# Changing a minibinder against antibiotic biosynthesis monooxygenase

The target was antibiotic biosynthesis monooxygenase from Sphingomonadaceae.

Target sequence: MTVARHYIMHAKEGMDAALETALRAIADAVRPLPGCEGVEMLRDLGNERRFVFIERWADVDAHKSAAALIDKGLFASLMAALDGPPDGAYLDYLMR

Starting binder sequence: SKEKQKKRFKEYVREHYKALDEFEEEAIEEYRENGKYNGKNEEQIRKHFKNLYKTAPKILYKIGKAAGVDEEIIKEVLEEVKEERSQ

Structure prediction before any mutation:
């Protein structure tokens, strides 16, 4: 059953464009991986530095396996733009 | 301003390399504690990260361009940070 890997992320001041760009690169790397059902990125209309990043996976194990395959250089690019750690969770779809 | 753009991008590039340094330390620590890291020994981990450092300028260039940083500023920053790291 499809699960969401849901992140809330904040860009450092002046780094919102860099964070968005890093997340696009991660989304492009993630989409073709086994078990990925899609990726969405949203930005808070009231806070240009607050992003929501949602990956849909066949199950939690698919996400864990995929995370090990992602280039650490992409994660370095992401972390360099972040103001603090991402707030991540696995979420069940109760209604779609 | 171009000066604020350069300062911010330079800090971003420094943080990217700091993250790679931290990932390498974590990988080596995992190997020393658990006897393995992704099927690699310590020498192979170091070699893997050496390749990540080698490709980092291409990644950072792409992000700088996509984020609207002036191309000459991107090149200048990448060279300056490279020199900082060789000290």

All structures and outcomes here were computed, so they are plausible but unmeasured predictions.

## Step 1: Y12V, A19V, F23M and A67T

As a result of Y12V, A19V, F23M and A67T, predicted affinity fell sharply. On the binder's first helix, Tyr12 had covered target Met15, Ala18, Ser77, Ala80 and Ala81, while Phe23 met target Lys72, Phe75, Ala76 and Met79. The variant could not be placed reliably, perhaps because both rings were gone. The starting design remained the baseline.

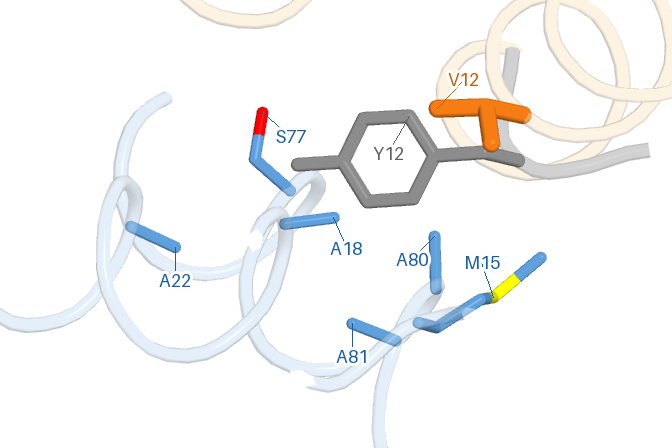
Y12V, with the old side chain gray, the new one orange, and target residues including Met15 and Ser77 blue. Each close-up shows one of several predicted models, with close polar atoms joined by dashes; a bond that most other predictions lack is treated as absent in the text.

## Step 2: I63K

Scoring of I63K against the target placed its predicted binding far below the baseline. Ile63, on the binder's second helix, had rested against target Ala18 and Thr21. Lysine gave no dependable pose, suggesting that this small, uncharged patch accommodated a charge poorly.

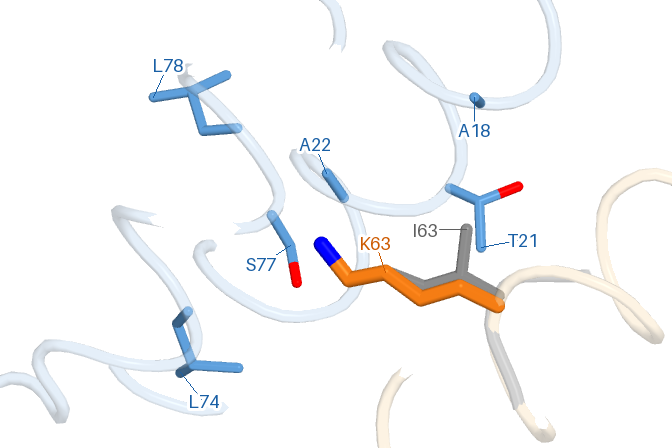
I63K overlaid on the earlier pose, near target Ala18 and Thr21.

## Step 3: Y12T

The thing to know about Y12T is that it greatly weakened the modelled interaction. Binder Tyr12 had supplied broad packing and a hydrogen bond to the target's Ser77 backbone. Threonine, probably too short to span that surface, left the docking uncertain.

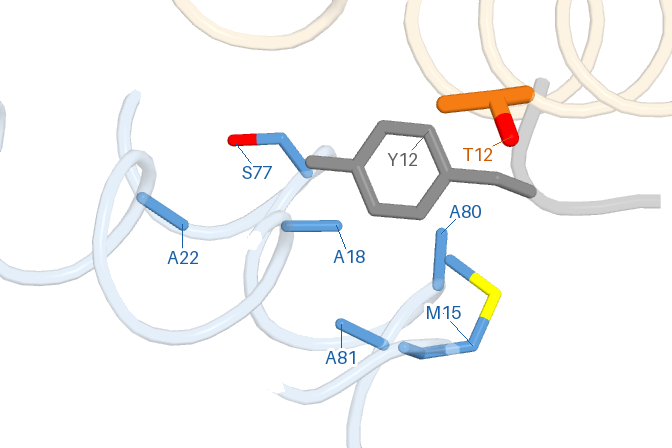
Y12T beside target Met15, Ala18 and Ser77.

## Step 4: H16M, F23L, E26K and N41S

Here's the takeaway for H16M, F23L, E26K and N41S: predicted binding deteriorated badly. The binder's first-helix His16 had hydrogen-bonded to both the backbone and side chain of target Ser77, which methionine could hardly reproduce. Binder Glu26 and Asn41 had lacked steady contacts. No credible complex emerged, though no single change could be blamed.

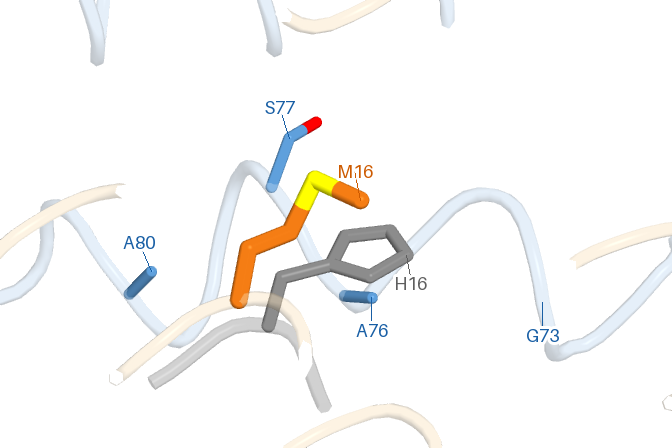
H16M beside target Ala76 and Ser77.

## Step 5: Y12R and L52F

All told, the Y12R and L52F variant was predicted to bind far more weakly. The binder's second-helix Leu52 had leaned on target Lys72, and now no reliable arrangement remained. Arginine plausibly suited the largely nonpolar site of binder Tyr12 poorly, although the added bulk at 52 could also have hurt.

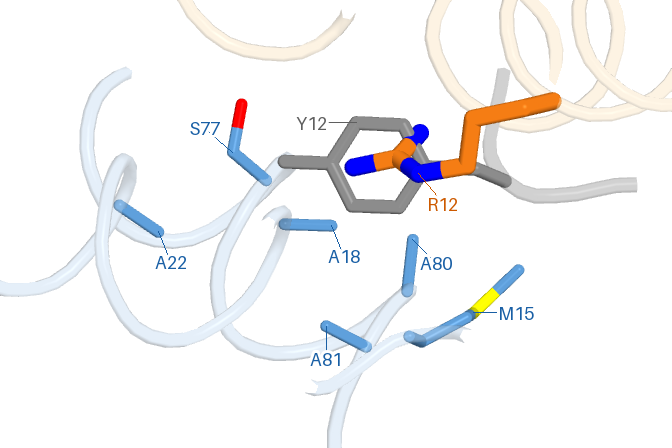
Y12R near target Met15, Ala80 and Ala81.

## Step 6: L52R and I63Q

With L52R and I63Q, computed affinity dropped steeply. Binder Arg52 formed a salt bridge with target Asp71, and binder Gln63 hydrogen-bonded to target Ser77. However, both positions lost their old packing, and binder Tyr12 and His16 lost their bonds to that serine's backbone. New polar contacts apparently could not repay those losses.

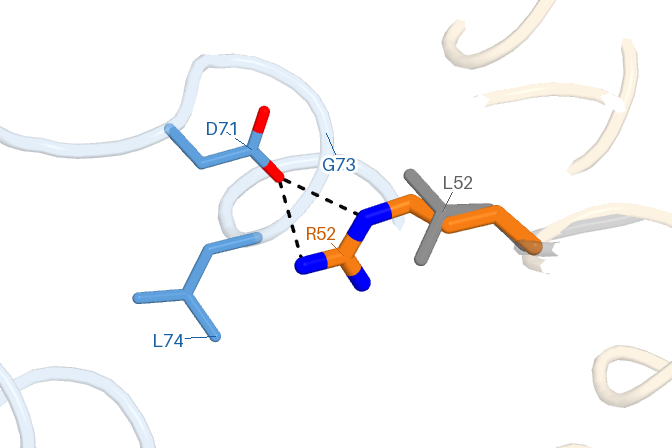
L52R near target Asp71 and Gly73, with the old binder overlaid on the new pose.

## Step 7: R8Y, Y12S, L20G and F23Y

Modelling placed R8Y, Y12S, L20G and F23Y far below the baseline. Binder Arg8 had touched target Gly14 and Met15, and binder Leu20 had touched target Ala76. The variant had no trustworthy placement. Serine and glycine probably removed packing, and glycine also tends to loosen helices.

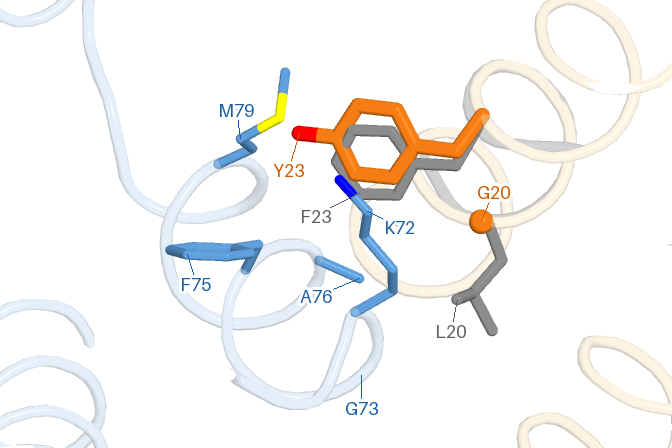
F23Y and L20G overlaid on the earlier pose, near target Phe75, Ala76 and Met79.

## Step 8: Y12K

The point about Y12K is that it severely weakened the predicted interaction. No convincing interface replaced the contacts of binder Tyr12. Since long lysine fared as poorly as short threonine, reach alone seemed insufficient without a broad, uncharged ring.

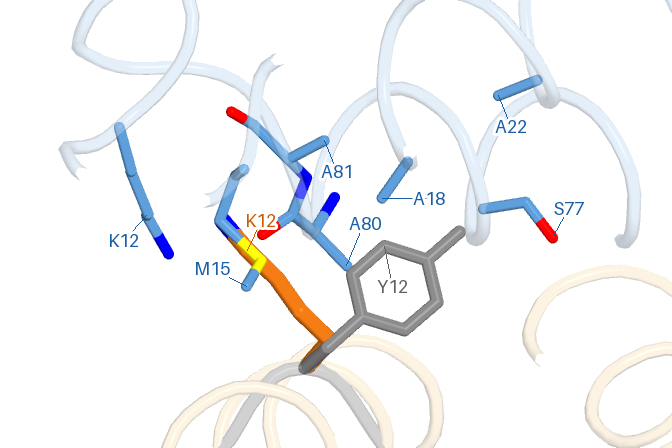
Y12K overlaid on the earlier pose, near target Lys12, Met15 and Ser77.

## Step 9: H16L and K58Q

The takeaway for H16L and K58Q was that expected binding deteriorated greatly. Binder Lys58 had no lasting target contact, so suspicion for the unresolved pose fell on position 16, where leucine's side chain could not hydrogen-bond to target Ser77.

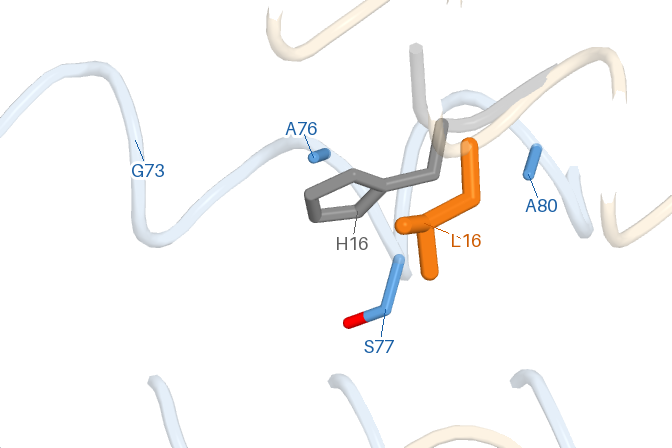
H16L beside target Gly73, Ala76 and Ser77.

## Step 10: H48E

All told, the H48E variant was predicted to bind more strongly. His48, on the binder's second helix, had made no steady contact, whereas glutamate just grazed target Lys72. Attraction between opposite charges may have helped, though so faint a contact explained little by itself. This became the baseline.

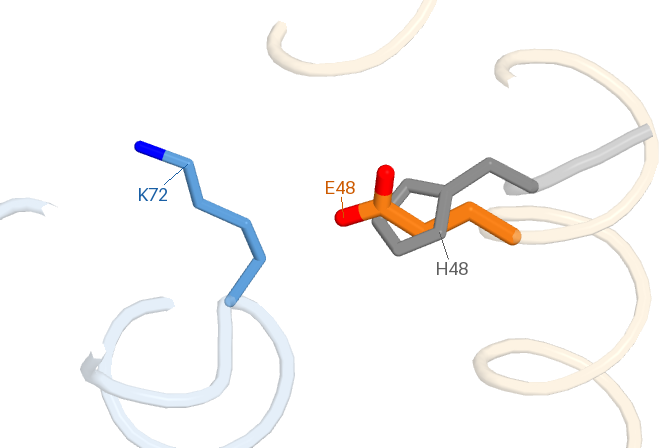
H48E near target Lys72.

## Step 11: H16V, L20I, L52W and A66D

As a result of H16V, L20I, L52W and A66D, modelled affinity plunged. Valine removed the histidine that bonded to target Ser77, and aspartate put a charge where binder Ala66 had met target Thr21. Either, or the reshaped side chains facing target Ala76 and Lys72, might explain why no clear pose formed.

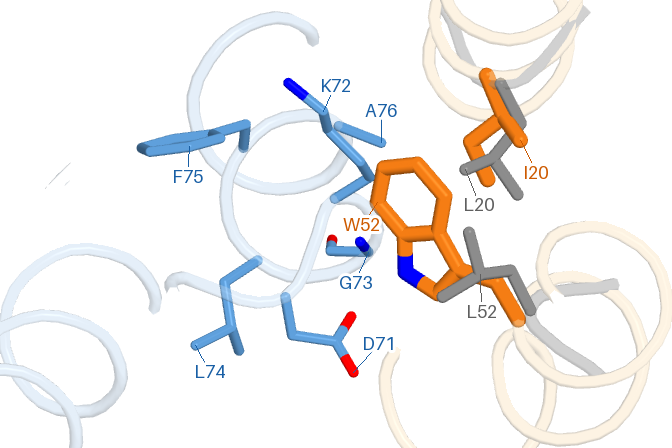
L52W and L20I overlaid on the earlier pose, near target Lys72 and Ala76.

## Step 12: Y12F, H16Y, A19M and F23R

Scoring put the predicted binding of Y12F, H16Y, A19M and F23R far below the baseline. All four binder positions had faced the target helix carrying Ala76 and Ser77. Crowding at 16 and 19, or charge at 23, was plausible, but without a dependable complex the causes stayed entangled.

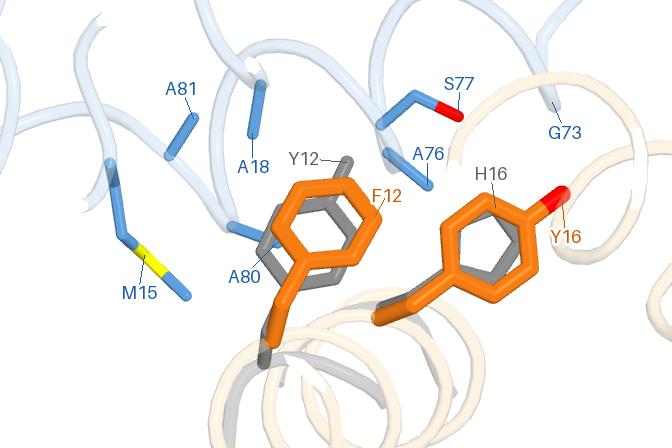
Y12F and H16Y beside target Met15, Ala76 and Ser77.

## Step 13: R8H, E22K, Y31F and A66P

The thing to know about R8H, E22K, Y31F and A66P is that together they strengthened the predicted interaction. Binder His8 still touched target Gly14 but gave up Met15, which binder Glu11 now contacted. Binder Pro66 stayed against target Thr21, while positions 22 and 31 had no steady partners. Binder Glu15 regained a salt bridge to target Lys12, and binder Tyr37 hydrogen-bonded to target Lys72, so the benefit may have been indirect. All four changes joined the baseline.

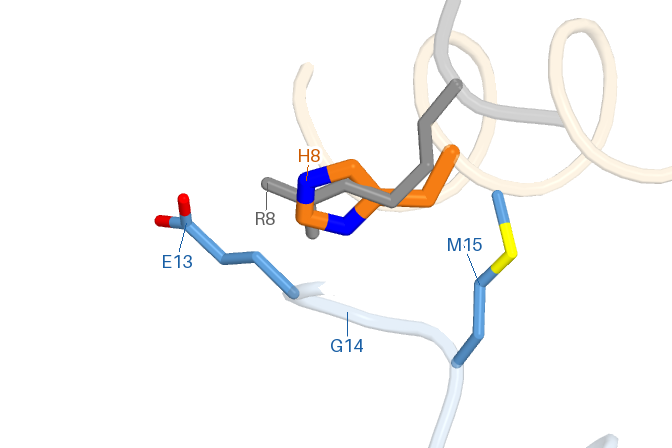
R8H beside target Glu13, Gly14 and Met15.

## Step 14: E11N, E48R, F49Y and A67S

Here's the takeaway for E11N, E48R, F49Y and A67S: computed binding worsened dramatically. Binder positions 48 and 49 left target Lys72 for Asp71, forming a salt bridge and a hydrogen bond. Meanwhile, contacts with target Lys12, Gly14, Met15 and Ala17 faded. As in step 6, engaging Asp71 came with losses elsewhere.

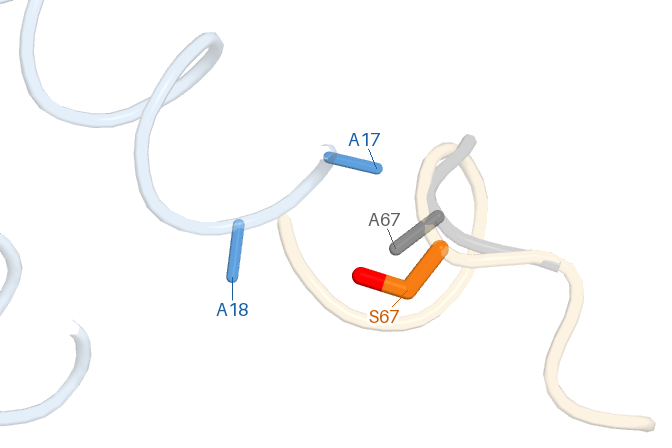
A67S near target Ala17 and Ala18, with the old binder overlaid on the new pose.

## Step 15: Y12F and N38E

Overall, the Y12F and N38E variant was expected to bind more strongly. Binder Phe12 kept tyrosine's packing without its hydrogen bond, suggesting that the ring mattered more than the hydroxyl. In a binder loop, previously unengaged position 38 now formed a salt bridge with target Lys72, although binder Tyr37 lost its bond there. Neither change was tested alone, and both entered the baseline.

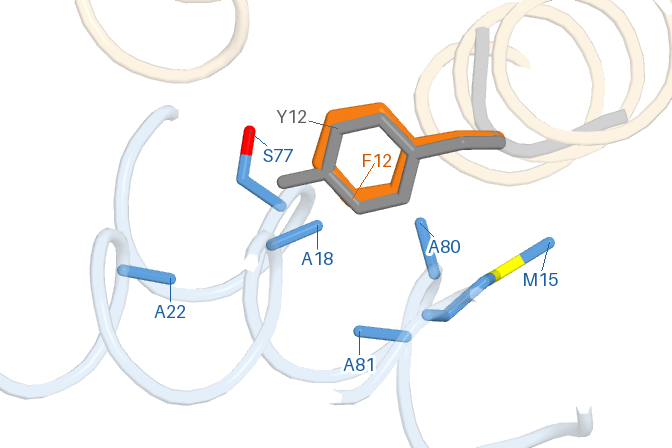
Y12F among target Met15, Ala18, Ser77, Ala80 and Ala81.

## Step 16: H8M, H16L, I63Y and P66F

Following H8M, H16L, I63Y and P66F, predicted affinity decreased drastically. The binder again lost the histidine that bonded to target Ser77, and large rings replaced compact side chains against target Thr21. Lost bonds or crowding could account for the absence of a reliable pose.

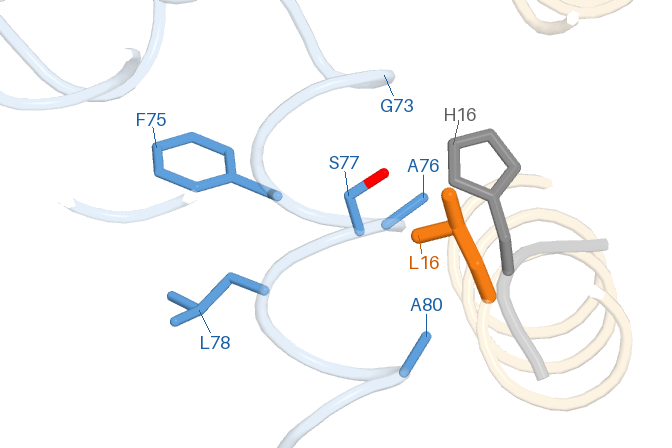
H16L overlaid on the earlier pose, near target Ala76 and Ser77.

## Step 17: E11Q, F49L, L52A and L60Y

Modelling ranked E11Q, F49L, L52A and L60Y below the baseline. Binder Gln11 still met target Met15, but the shortened binder Ala52 scarcely reached target Lys72, and positions 49 and 60 lost their faint contacts. The bridge to target Lys12 and the bond to the target's Ser77 backbone also disappeared, suggesting a looser fit despite some new contacts.

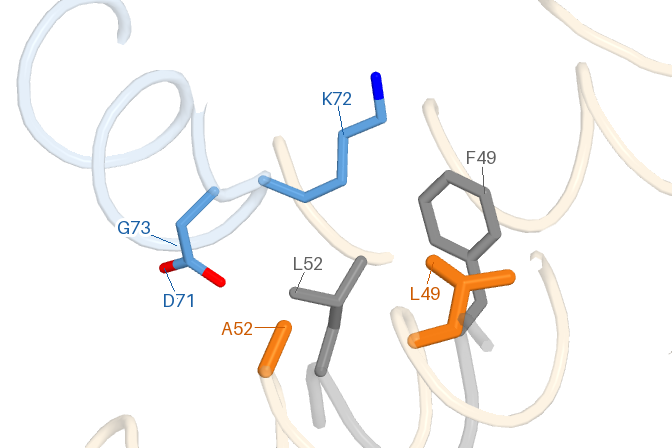
L52A and F49L near target Asp71, Lys72 and Gly73.

## Step 18: F23L and E38N

The point about F23L and E38N is that they left the predicted interaction about the same. Binder Leu23 kept target Met79 but lost Phe75 and Ala76, and binder Asn38 only brushed target Lys72. A new contact between binder Ala19 and target Met79 may have compensated, but the contacts did not fully explain the tie. The baseline stood.

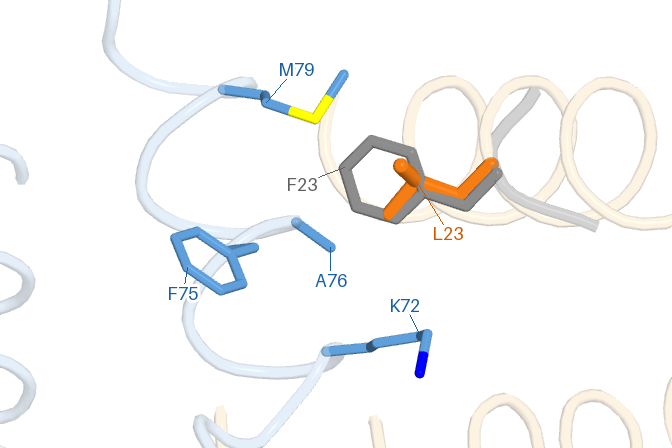
F23L near target Phe75, Ala76 and Met79.

## What the predictions favored

The best design came from step 15 and carried R8H, Y12F, E22K, Y31F, N38E, H48E and A66P. Its predicted binding was far better than the start's, with a confidently modelled interface.

Final binder sequence: SKEKQKKHFKEFVREHYKALDKFEEEAIEEFRENGKYEGKNEEQIRKEFKNLYKTAPKILYKIGKPAGVDEEIIKEVLEEVKEERSQ

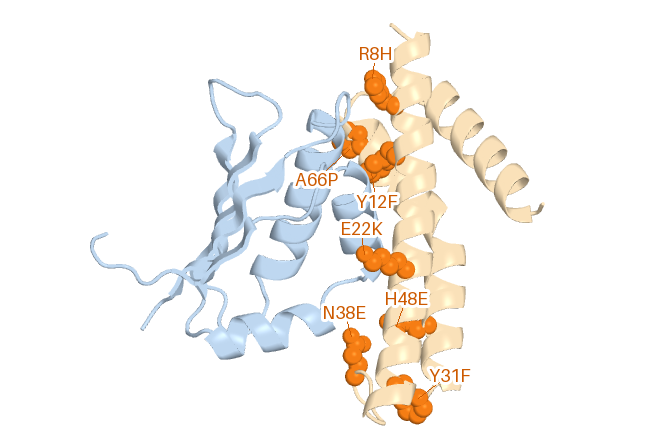
The final complex, with the target pale blue, the binder pale orange and side chains differing from the start as orange spheres.

The predictions favored an aromatic ring at binder position 12, spanning target Met15, Ser77 and nearby alanines, and a nonpolar isoleucine at 63 against target Ala18 and Thr21. They also favored histidine at binder 16, bonded to target Ser77, and leucine at binder 52, although those positions were only changed alongside others. Acidic side chains near target Lys72 appeared useful, most clearly at binder 48 and less certainly at 38. Binder position 23 seemed to accept phenylalanine or leucine against target Met79.

The predictions argued against small or positively charged side chains at binder 12, lysine at 63, and combinations that replaced His16 or traded established packing for new polar contacts with target Asp71.